Designing a minibinder against a nucleotidyltransferase

A tryptophan sits on a strand of the target, a nucleotidyltransferase, at a site it shares with other aromatic side chains and several arginines. The binder is a 93-residue miniprotein that meets this site mainly through its third and fourth helices. All structures and binding outcomes here come from computer prediction, not from laboratory measurement.

Target sequence: MHPQTLVRDHTVYACVIGSRAFGLATEGSDTDRRGVFLAPTALFWRFDKPPTHVEGPAAEQFSWELERFCELALRANPTVLECLHSPLVEYADDTGRELLALREAFLSRRVHETFTGYARGQRRKLEAGFRTRGAPRWKHAMHLLRLLTSVRDLLRTGRLTLDVGDRREPLLAVRRGEVPWHEVESWMTRLEREAEQAARRSPLPELPDRRRVEDFLLRARRASALRPGPCDEAVGGAATGRGPGER

Starting binder: GGNLSDEEIEELAKEIVKNNPEYRKLLVEQEDEDEFEKKFGPYEAQVPPISDELDDDDEPFAYFALYMLQKLGINASDEEVAELAKLLRREMQ

In silico complex, binder last:
């Protein structure tokens, strides 16, 4: 089966992430589309297994197979967790709605380590680039502040909210280079400290609810296994397959 | 569960670098960070968030490895991706 057919016919969830989802979009911002597809169960019983992810068809579009998506979310991957909490849902079928109903099951105190680990890596790259070019990459500095703010608030409240709300203008000022680097650096350091403090008293559980997620995946695989001829439908350009673009 | 031997991963790394020299500018010389992010940024999610096998300099090559494996239709374990990333970094330098 061609990978693009999986996205066209078997997408269960599609959303927008990035600047639009954060409320930080400016003129000319891209639309970063992310999706989750449920590969027909029979494909896992063939010699050639379905891909775990597919690029496209649009240039800024990327999709994961449901099982891989869930694995990454259980490991508290920041991007995948953000997909689950995006306010910009473009498509969800019954499976996608069930996935969204589970989104809190993925959240745990592990987000502290994964978000701050990611942030430290990005900070090192930002600082190294600054030494080389004499100016920071301000868009990346803004994004780093946003990420640290997000994880601090997530650890404090148990809720992951992507829209920055009233923080839009302070963050855009950083993007425009209007905030001195030493103030941005101090801000990053303060947020890291606050996130550490929040983690110690967080309402989030120590670990995600792996069993609930696995039970969901089993139900989704079982339901897909009961559907007629998924390979033949995909190859033949079948009339009844539904993806995000068939509204 | 890995499906590729150490020898197969090494051969794959050499073939990828041989057939895709244009990515050296993005990965080694880092000449266009915006183009890098646009092309490889989505693969960041695929790299496990906590990995002792990859350092900061290896991470771009892990994204590139995942990109190339998808293009080649090859499924690989997280451990195989990490090994491929290290070999790609070595081969491109």
């Amino acid at each position: 089966m061609h990978p693009q057919t999986l996205v066209r016919d078997h997408t269960v969830y599609a959303c927008v992430i990035g600047s639009r989802a954060f409320g930080l979009a400016t003129e000319g911002s891209d639309t970063d589309r992310r999706g989750v597809f449920l590969a027909p169960t029979a494909l896992f019983w063939r010699f050639d297994k379905p891909p775990t992810h597919v690029e496209g068809p649009a240039a800024e579009q990327f999709s994961w197979e449901l099982e891989r998506f869930c694995e990454l979310a259980l490991r508290a991957n920041p991007t995948v967790l953000e997909c689950l909490h995006s306010p910009l849902v473009e498509y969800a079928d019954d499976t996608g709605r069930e996935l969204l109903a589970l989104r809190e099951a993925f959240l745990s105190r592990r987000v502290h380590e994964t978000f701050t680990g990611y942030a430290r890596g990005q900070r090192r790259k930002l600082e190294a680039g600054f030494r080389t070019r004499g100016a920071p990459r301000w868009k990346h500095a803004m994004h780093l502040l946003r990420l640290l703010t997000s994880v601090r608030d997530l650890l404090r409240t148990g809720r992951l909210t992507l829209d920055v709300g009233d923080r839009r203008e302070p963050l855009l000022a950083v993007r425009r280079g209007e905030v001195p680097w030493h103030e941005v650096e101090s801000w990053m350091t303060r947020l890291e400290r606050e996130a550490e403090q929040a983690a110690r008293r967080s309402p989030l559980p120590e670990l995600p609810d792996r069993r609930r997620v696995e039970d969901f995946l089993l139900r989704a695989r079982r339901a897909s296994a009961l559907r007629p001829g998924p390979c033949d439908e995909a190859v033949g350009g079948a009339a009844t397959g539904r993806g995000p673009g068939e509204r | 569960g890995g499906n590729l031997s150490d020898e197969e991963i090494e051969e794959l790394a050499k073939e990828i670098v041989k057939n895709n020299p244009e990515y050296r500018k993005l990965l080694v010389e880092q000449e266009d960070e915006d183009e890098f992010e646009k092309k490889f940024g989505p693969y960041e999610a695929q790299v496990p968030p906590i990995s002792d096998e990859l350092d900061d300099d290896d991470e771009p090559f892990a994204y590139f490895a995942l990109y190339m494996l998808q293009k080649l239709g090859i499924n690989a374990s997280d451990e195989e991706v990490a090994e491929l990333a290290k070999l790609l970094r070595r081969e491109m330098q």

Each design below swaps one or two binder residues in the template, meaning the best design so far, and is compared with it.

Were the binder to carry Tyr43→Phe, how would it fare? Likely far worse than the template. In helix 3, Tyr43 lies against the target's His53, Glu55 and Phe62 and hydrogen-bonds to Glu55. With Phe, no reliable binding arrangement emerges. Only the hydroxyl is removed, which suggests that its bond to Glu55 anchors the complex.

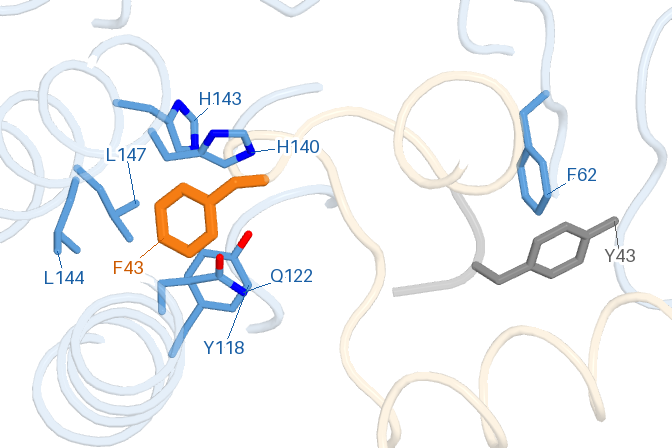
Tyr43→Phe overlaid on the template's pose near target Phe62, Tyr118 and His140, with the old side chain gray, the new one orange and target residues blue. In every panel, a dashed line is a polar contact in that particular model; the discussion ignores those that don't recur across predictions.

How does Asp34→Ser/Pro49→Met stack up against the template? Roughly level in predicted binding. Both sit in helix 3. Ser34 gives up a salt bridge to target Arg137, while Met49 keeps proline's contact with target Arg75 and adds Leu72. Binder Tyr43 and Gln70 each lose a packing contact. The changes may cancel, or may each matter little.

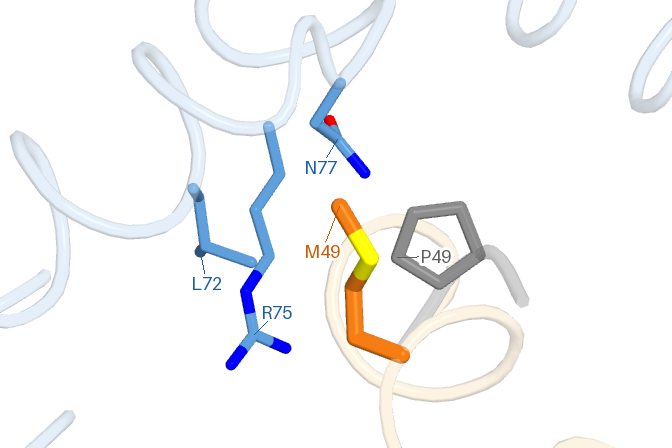
Pro49→Met beside target Leu72, Arg75 and Asn77, with the old binder overlaid on the new pose.

Judge Gln46→Trp: does binding drop? Yes, it is predicted to drop sharply. Gln46, in helix 3, hydrogen-bonds to target His53 and Arg68, whereas the Trp design finds no dependable pose. The large indole probably cannot fit this space or replace those bonds.

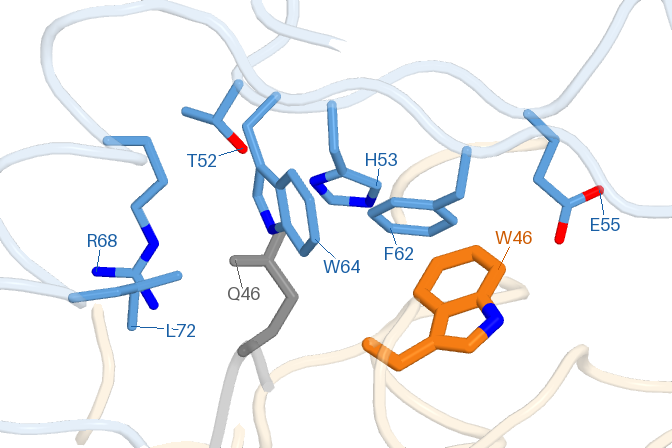
Gln46→Trp overlaid on the template's pose among target His53, Phe62, Trp64 and Arg68.

Can Glu37→Lys/Tyr63→Phe out-bind the template? No, the prediction is a tie. Lys37 in helix 3 loses glutamate's hydrogen bond to target His140, and position 63 in helix 4, which only grazed target Lys125, now has no lasting contact. The binder's Asp34 and Gln46 also release target Arg137 and Arg68, respectively. None of these links seems essential.

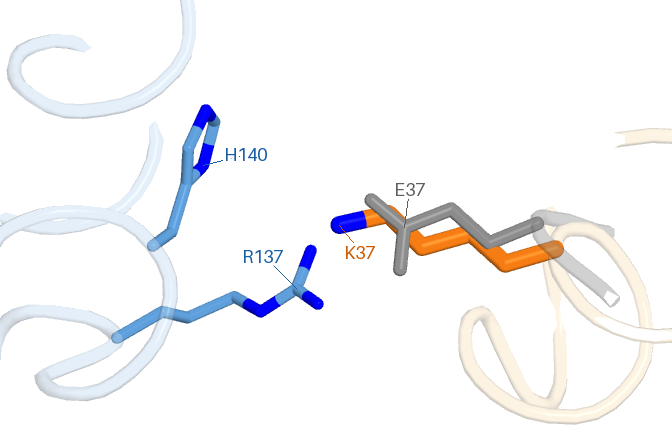
Glu37→Lys near target Arg137 and His140.

Would you expect Val47→Tyr to help the binder engage? No, it should hinder engagement. Neither side chain at this helix 3 position holds a steady target contact, so direct contacts do not explain the result. Neighboring Gln46 does lose its hydrogen bond to target His53, perhaps because the larger ring disturbs the helix.

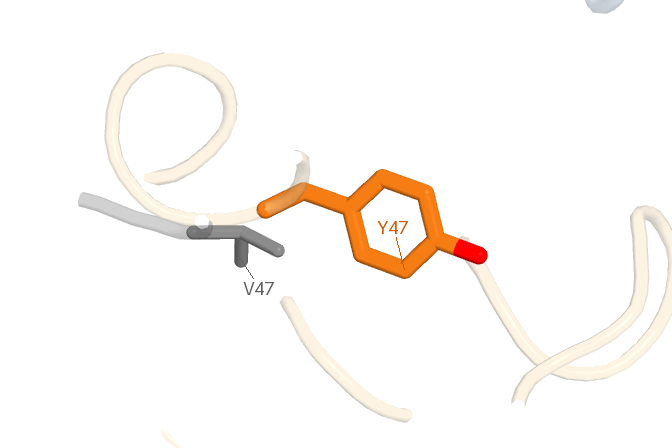
Val47→Tyr, with no target residue close enough to draw.

In your opinion, does Pro49→Ala/Tyr67→Arg push affinity up or down? Up, according to the prediction. In helix 4, Tyr67 merely rested against target Glu55, but Arg67 forms a salt bridge with it. Ala49 only brushes target Arg75, where proline packed, and binder Gln46 stops packing against target His53. The charge pair is a plausible cause, though alanine also suits a helix better than proline, and neither swap is tested alone. Both enter the template.

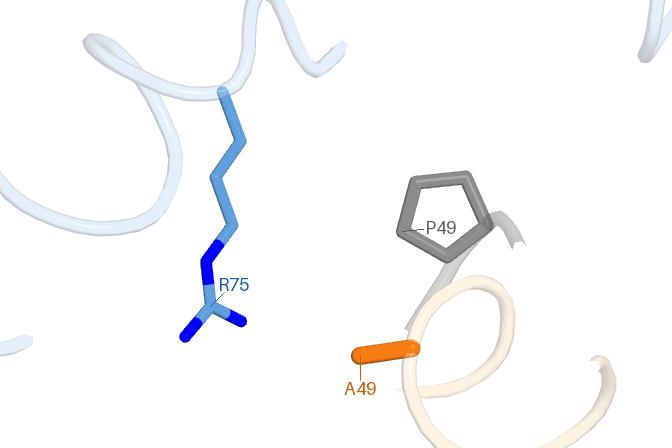
Pro49→Ala beside target Arg75, with the old binder overlaid on the new pose.

Were the binder to carry Pro48→Gln, how would it fare? Likely better than the template. Pro48, in helix 3, hardly reaches target Asn77. Gln48 lies against the target's Pro78 and Tyr118 and hydrogen-bonds to Thr79, including its backbone. Contacts around target His53 also rearrange, with binder Gln70 bonding to it in place of Gln46. Glutamine's length and amide tip appear to put an underused position to work, and the swap is kept.

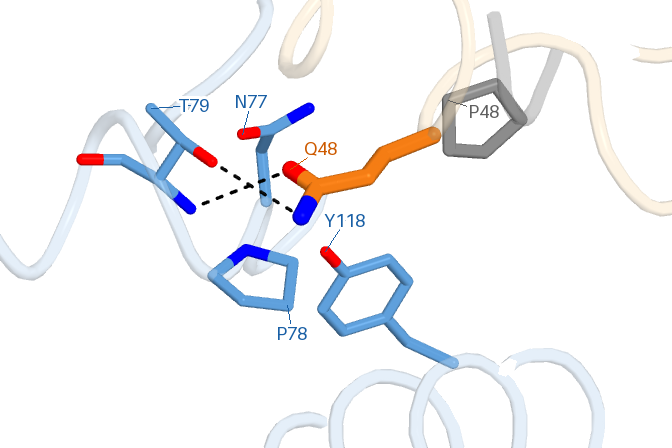
Pro48→Gln among target Asn77, Pro78, Thr79 and Tyr118.

How does Glu44→Tyr/Asp78→Thr stack up? Far behind the template in predicted binding. Tyr44 in helix 3 still touches target Tyr118 but lacks glutamate's hydrogen bond to it. Thr78 in helix 5 forfeits salt bridges to target Arg68 and Arg75. Binder Gln48 and Gln70 each lose a hydrogen bond too. Removing two well-paired acids probably explains the fall, though their shares cannot be separated.

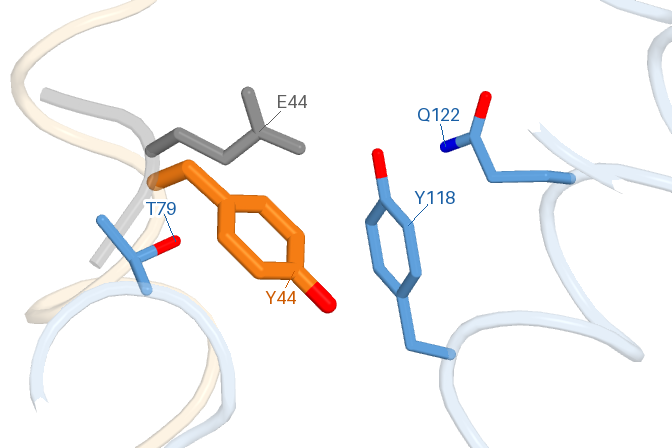
Glu44→Tyr near target Thr79, Tyr118 and Gln122.

Judge Gln48→Phe/Arg67→Tyr: does binding drop? No, it is predicted to hold steady. Phe48 trades the hydrogen bonds to target Thr79 for packing across Pro78, Thr114 and Tyr118. Tyr67 only skims target Glu55, ending the salt bridge. The ring's packing may offset the lost polar links, or those links may be dispensable. The template keeps Gln48 and Arg67.

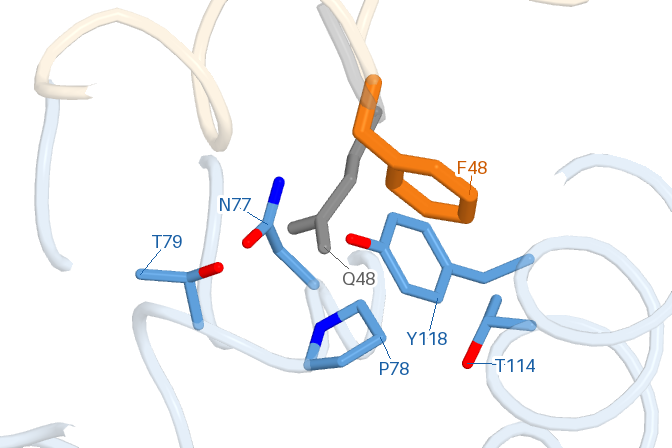
Gln48→Phe among target Pro78, Thr79, Thr114 and Tyr118.

Can Glu33→Asp/Asp78→Glu out-bind the template? No, they are expected to tie. Asp33 in helix 3 loses the salt bridge to target Arg133, keeps the one to Arg137 and touches His140. Glu78 retains the bridges to target Arg68 and Arg75. With charge preserved, side-chain length seems to matter little at these positions.

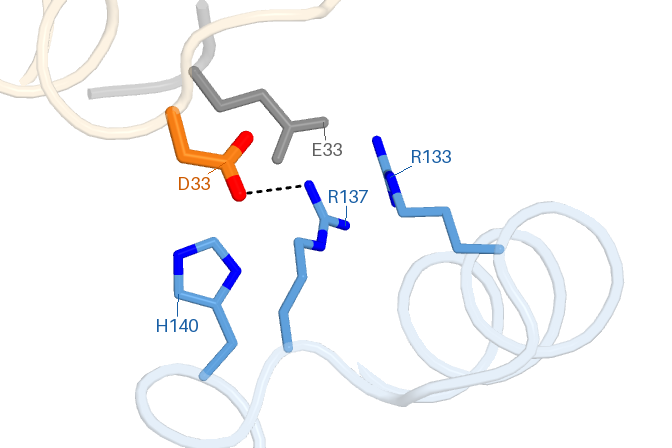
Glu33→Asp near target Arg133, Arg137 and His140.

Would you expect Glu33→Trp/Gln46→Phe to help? No, it should weaken binding. Trp33 leans on target Arg137 but makes neither of glutamate's salt bridges. Where Gln46 touched only target Phe62, Phe46 also meets His53, Trp64, Arg68 and Leu72, and the binder shifts. As with Trp46, bulk may be forcing a poorer fit, although Trp33 could share the blame.

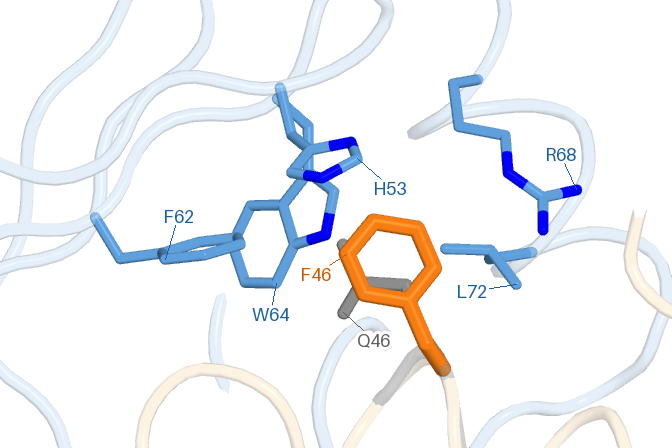
Gln46→Phe among target His53, Phe62, Trp64, Arg68 and Leu72.

Which way do you think Glu37→Leu/Gln48→Asn moves affinity? Down, by a wide predicted margin. Leu37 just grazes target His140, much as Glu37 does in this comparison. Asn48, one carbon shorter than glutamine, keeps target Tyr118 but loses Pro78 and the hydrogen bonds to Thr79. Since Lys37 was tolerated, lost reach at position 48 is the likelier cause, though it is not isolated.

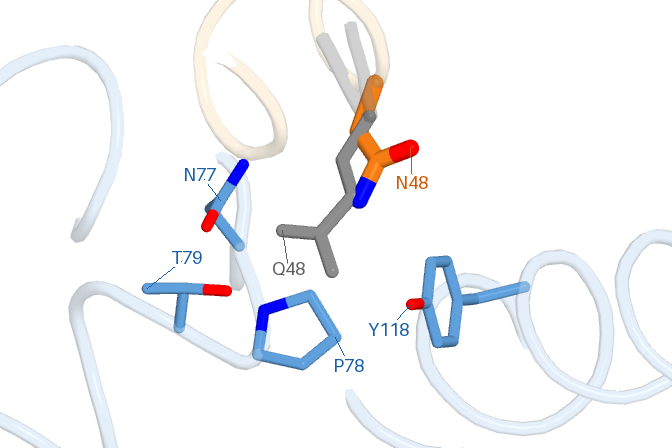
Gln48→Asn near target Asn77, Pro78, Thr79 and Tyr118.

Were the binder to carry Gln46→Asn/Glu83→Lys, how would it fare? Likely better than the template. Gln46 packed against target Phe62, while Asn46 hydrogen-bonds to target His53 and Trp64, and binder Gln70 releases His53. Position 83, in helix 5, has no stable target contact before or after. A compact amide seems to suit the space that aromatic rings did not, but Lys83 may contribute indirectly. Both swaps are carried forward.

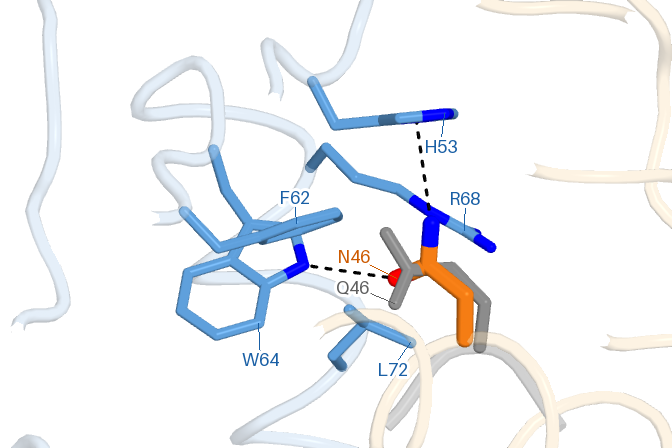
Gln46→Asn among target His53, Phe62, Trp64 and Arg68.

How does Glu37→Asn/Ala45→Arg stack up? Far behind in predicted binding. In the template, Glu37 can hydrogen-bond to target His140, and Ala45 in helix 3 nestles against target Trp64 and Thr79, its backbone bonded to Asn77. The variant settles into no trustworthy pose. Arginine probably overfills alanine's niche, though an effect of Asn37 cannot be excluded.

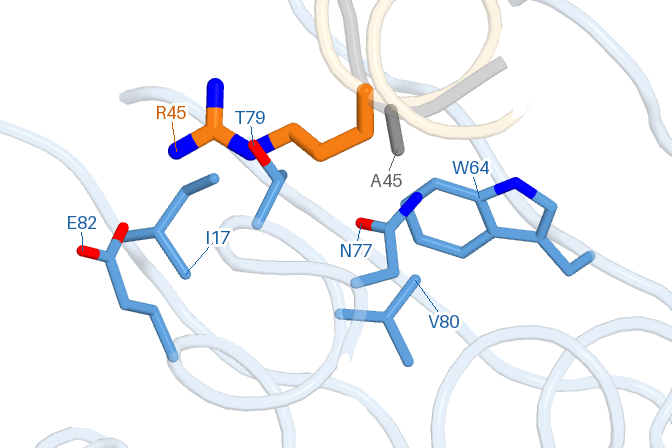
Ala45→Arg overlaid on the template's pose near target Trp64, Asn77, Thr79 and Val80.

Judge Glu33→Gln: does binding drop? No, it holds steady in the prediction. Gln33 still rests against target Arg137 but loses the salt bridges to Arg133 and Arg137. This lone swap suggests that those charge pairs add little.

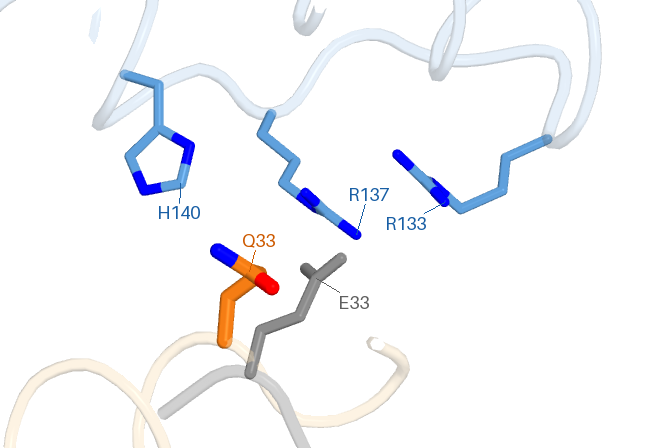
Glu33→Gln near target Arg133, Arg137 and His140.

The best design overall carries Gln46→Asn/Pro48→Gln/Pro49→Ala/Tyr67→Arg/Glu83→Lys. It is predicted to bind far better than the starting binder, with a confidently modelled interface.

Final binder: GGNLSDEEIEELAKEIVKNNPEYRKLLVEQEDEDEFEKKFGPYEANVQAISDELDDDDEPFAYFALRMLQKLGINASDEEVAKLAKLLRREMQ

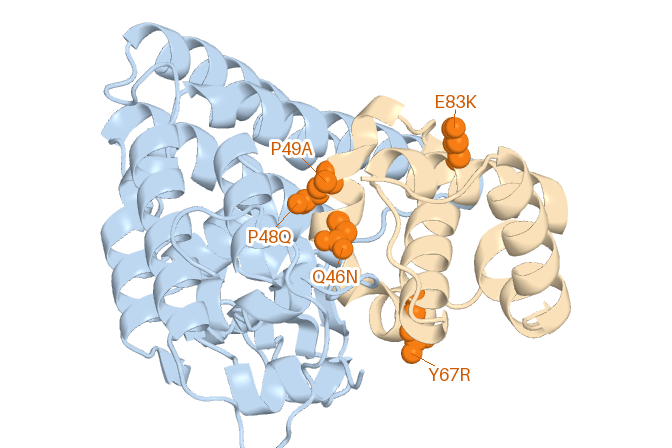
The whole final complex, with the target pale blue, the binder pale orange and the side chains that differ from the start as orange spheres.

The predictions favor an interface centered on binder helix 3. They favor tyrosine at 43, its hydroxyl bonded to target Glu55, tiny alanine at 45 against target Trp64, and a small amide at 46 bonding to target His53 and Trp64. Position 48 appears to need enough reach to meet both target Pro78 and Tyr118, as glutamine and phenylalanine do.

Around this core, the predictions favor acids at binder 44 and 78, facing target Tyr118 and the Arg68 and Arg75 pair, respectively. Arginine at 67 complements target Glu55, though its own contribution is uncertain, and the acids at binder 33, 34 and 37 look replaceable. The changes to avoid are losing the hydroxyl at 43, adding bulk at 45, 46 or 47, shortening 48, and removing the acids at 44 and 78 together, bearing in mind that several of these lessons rest on paired swaps.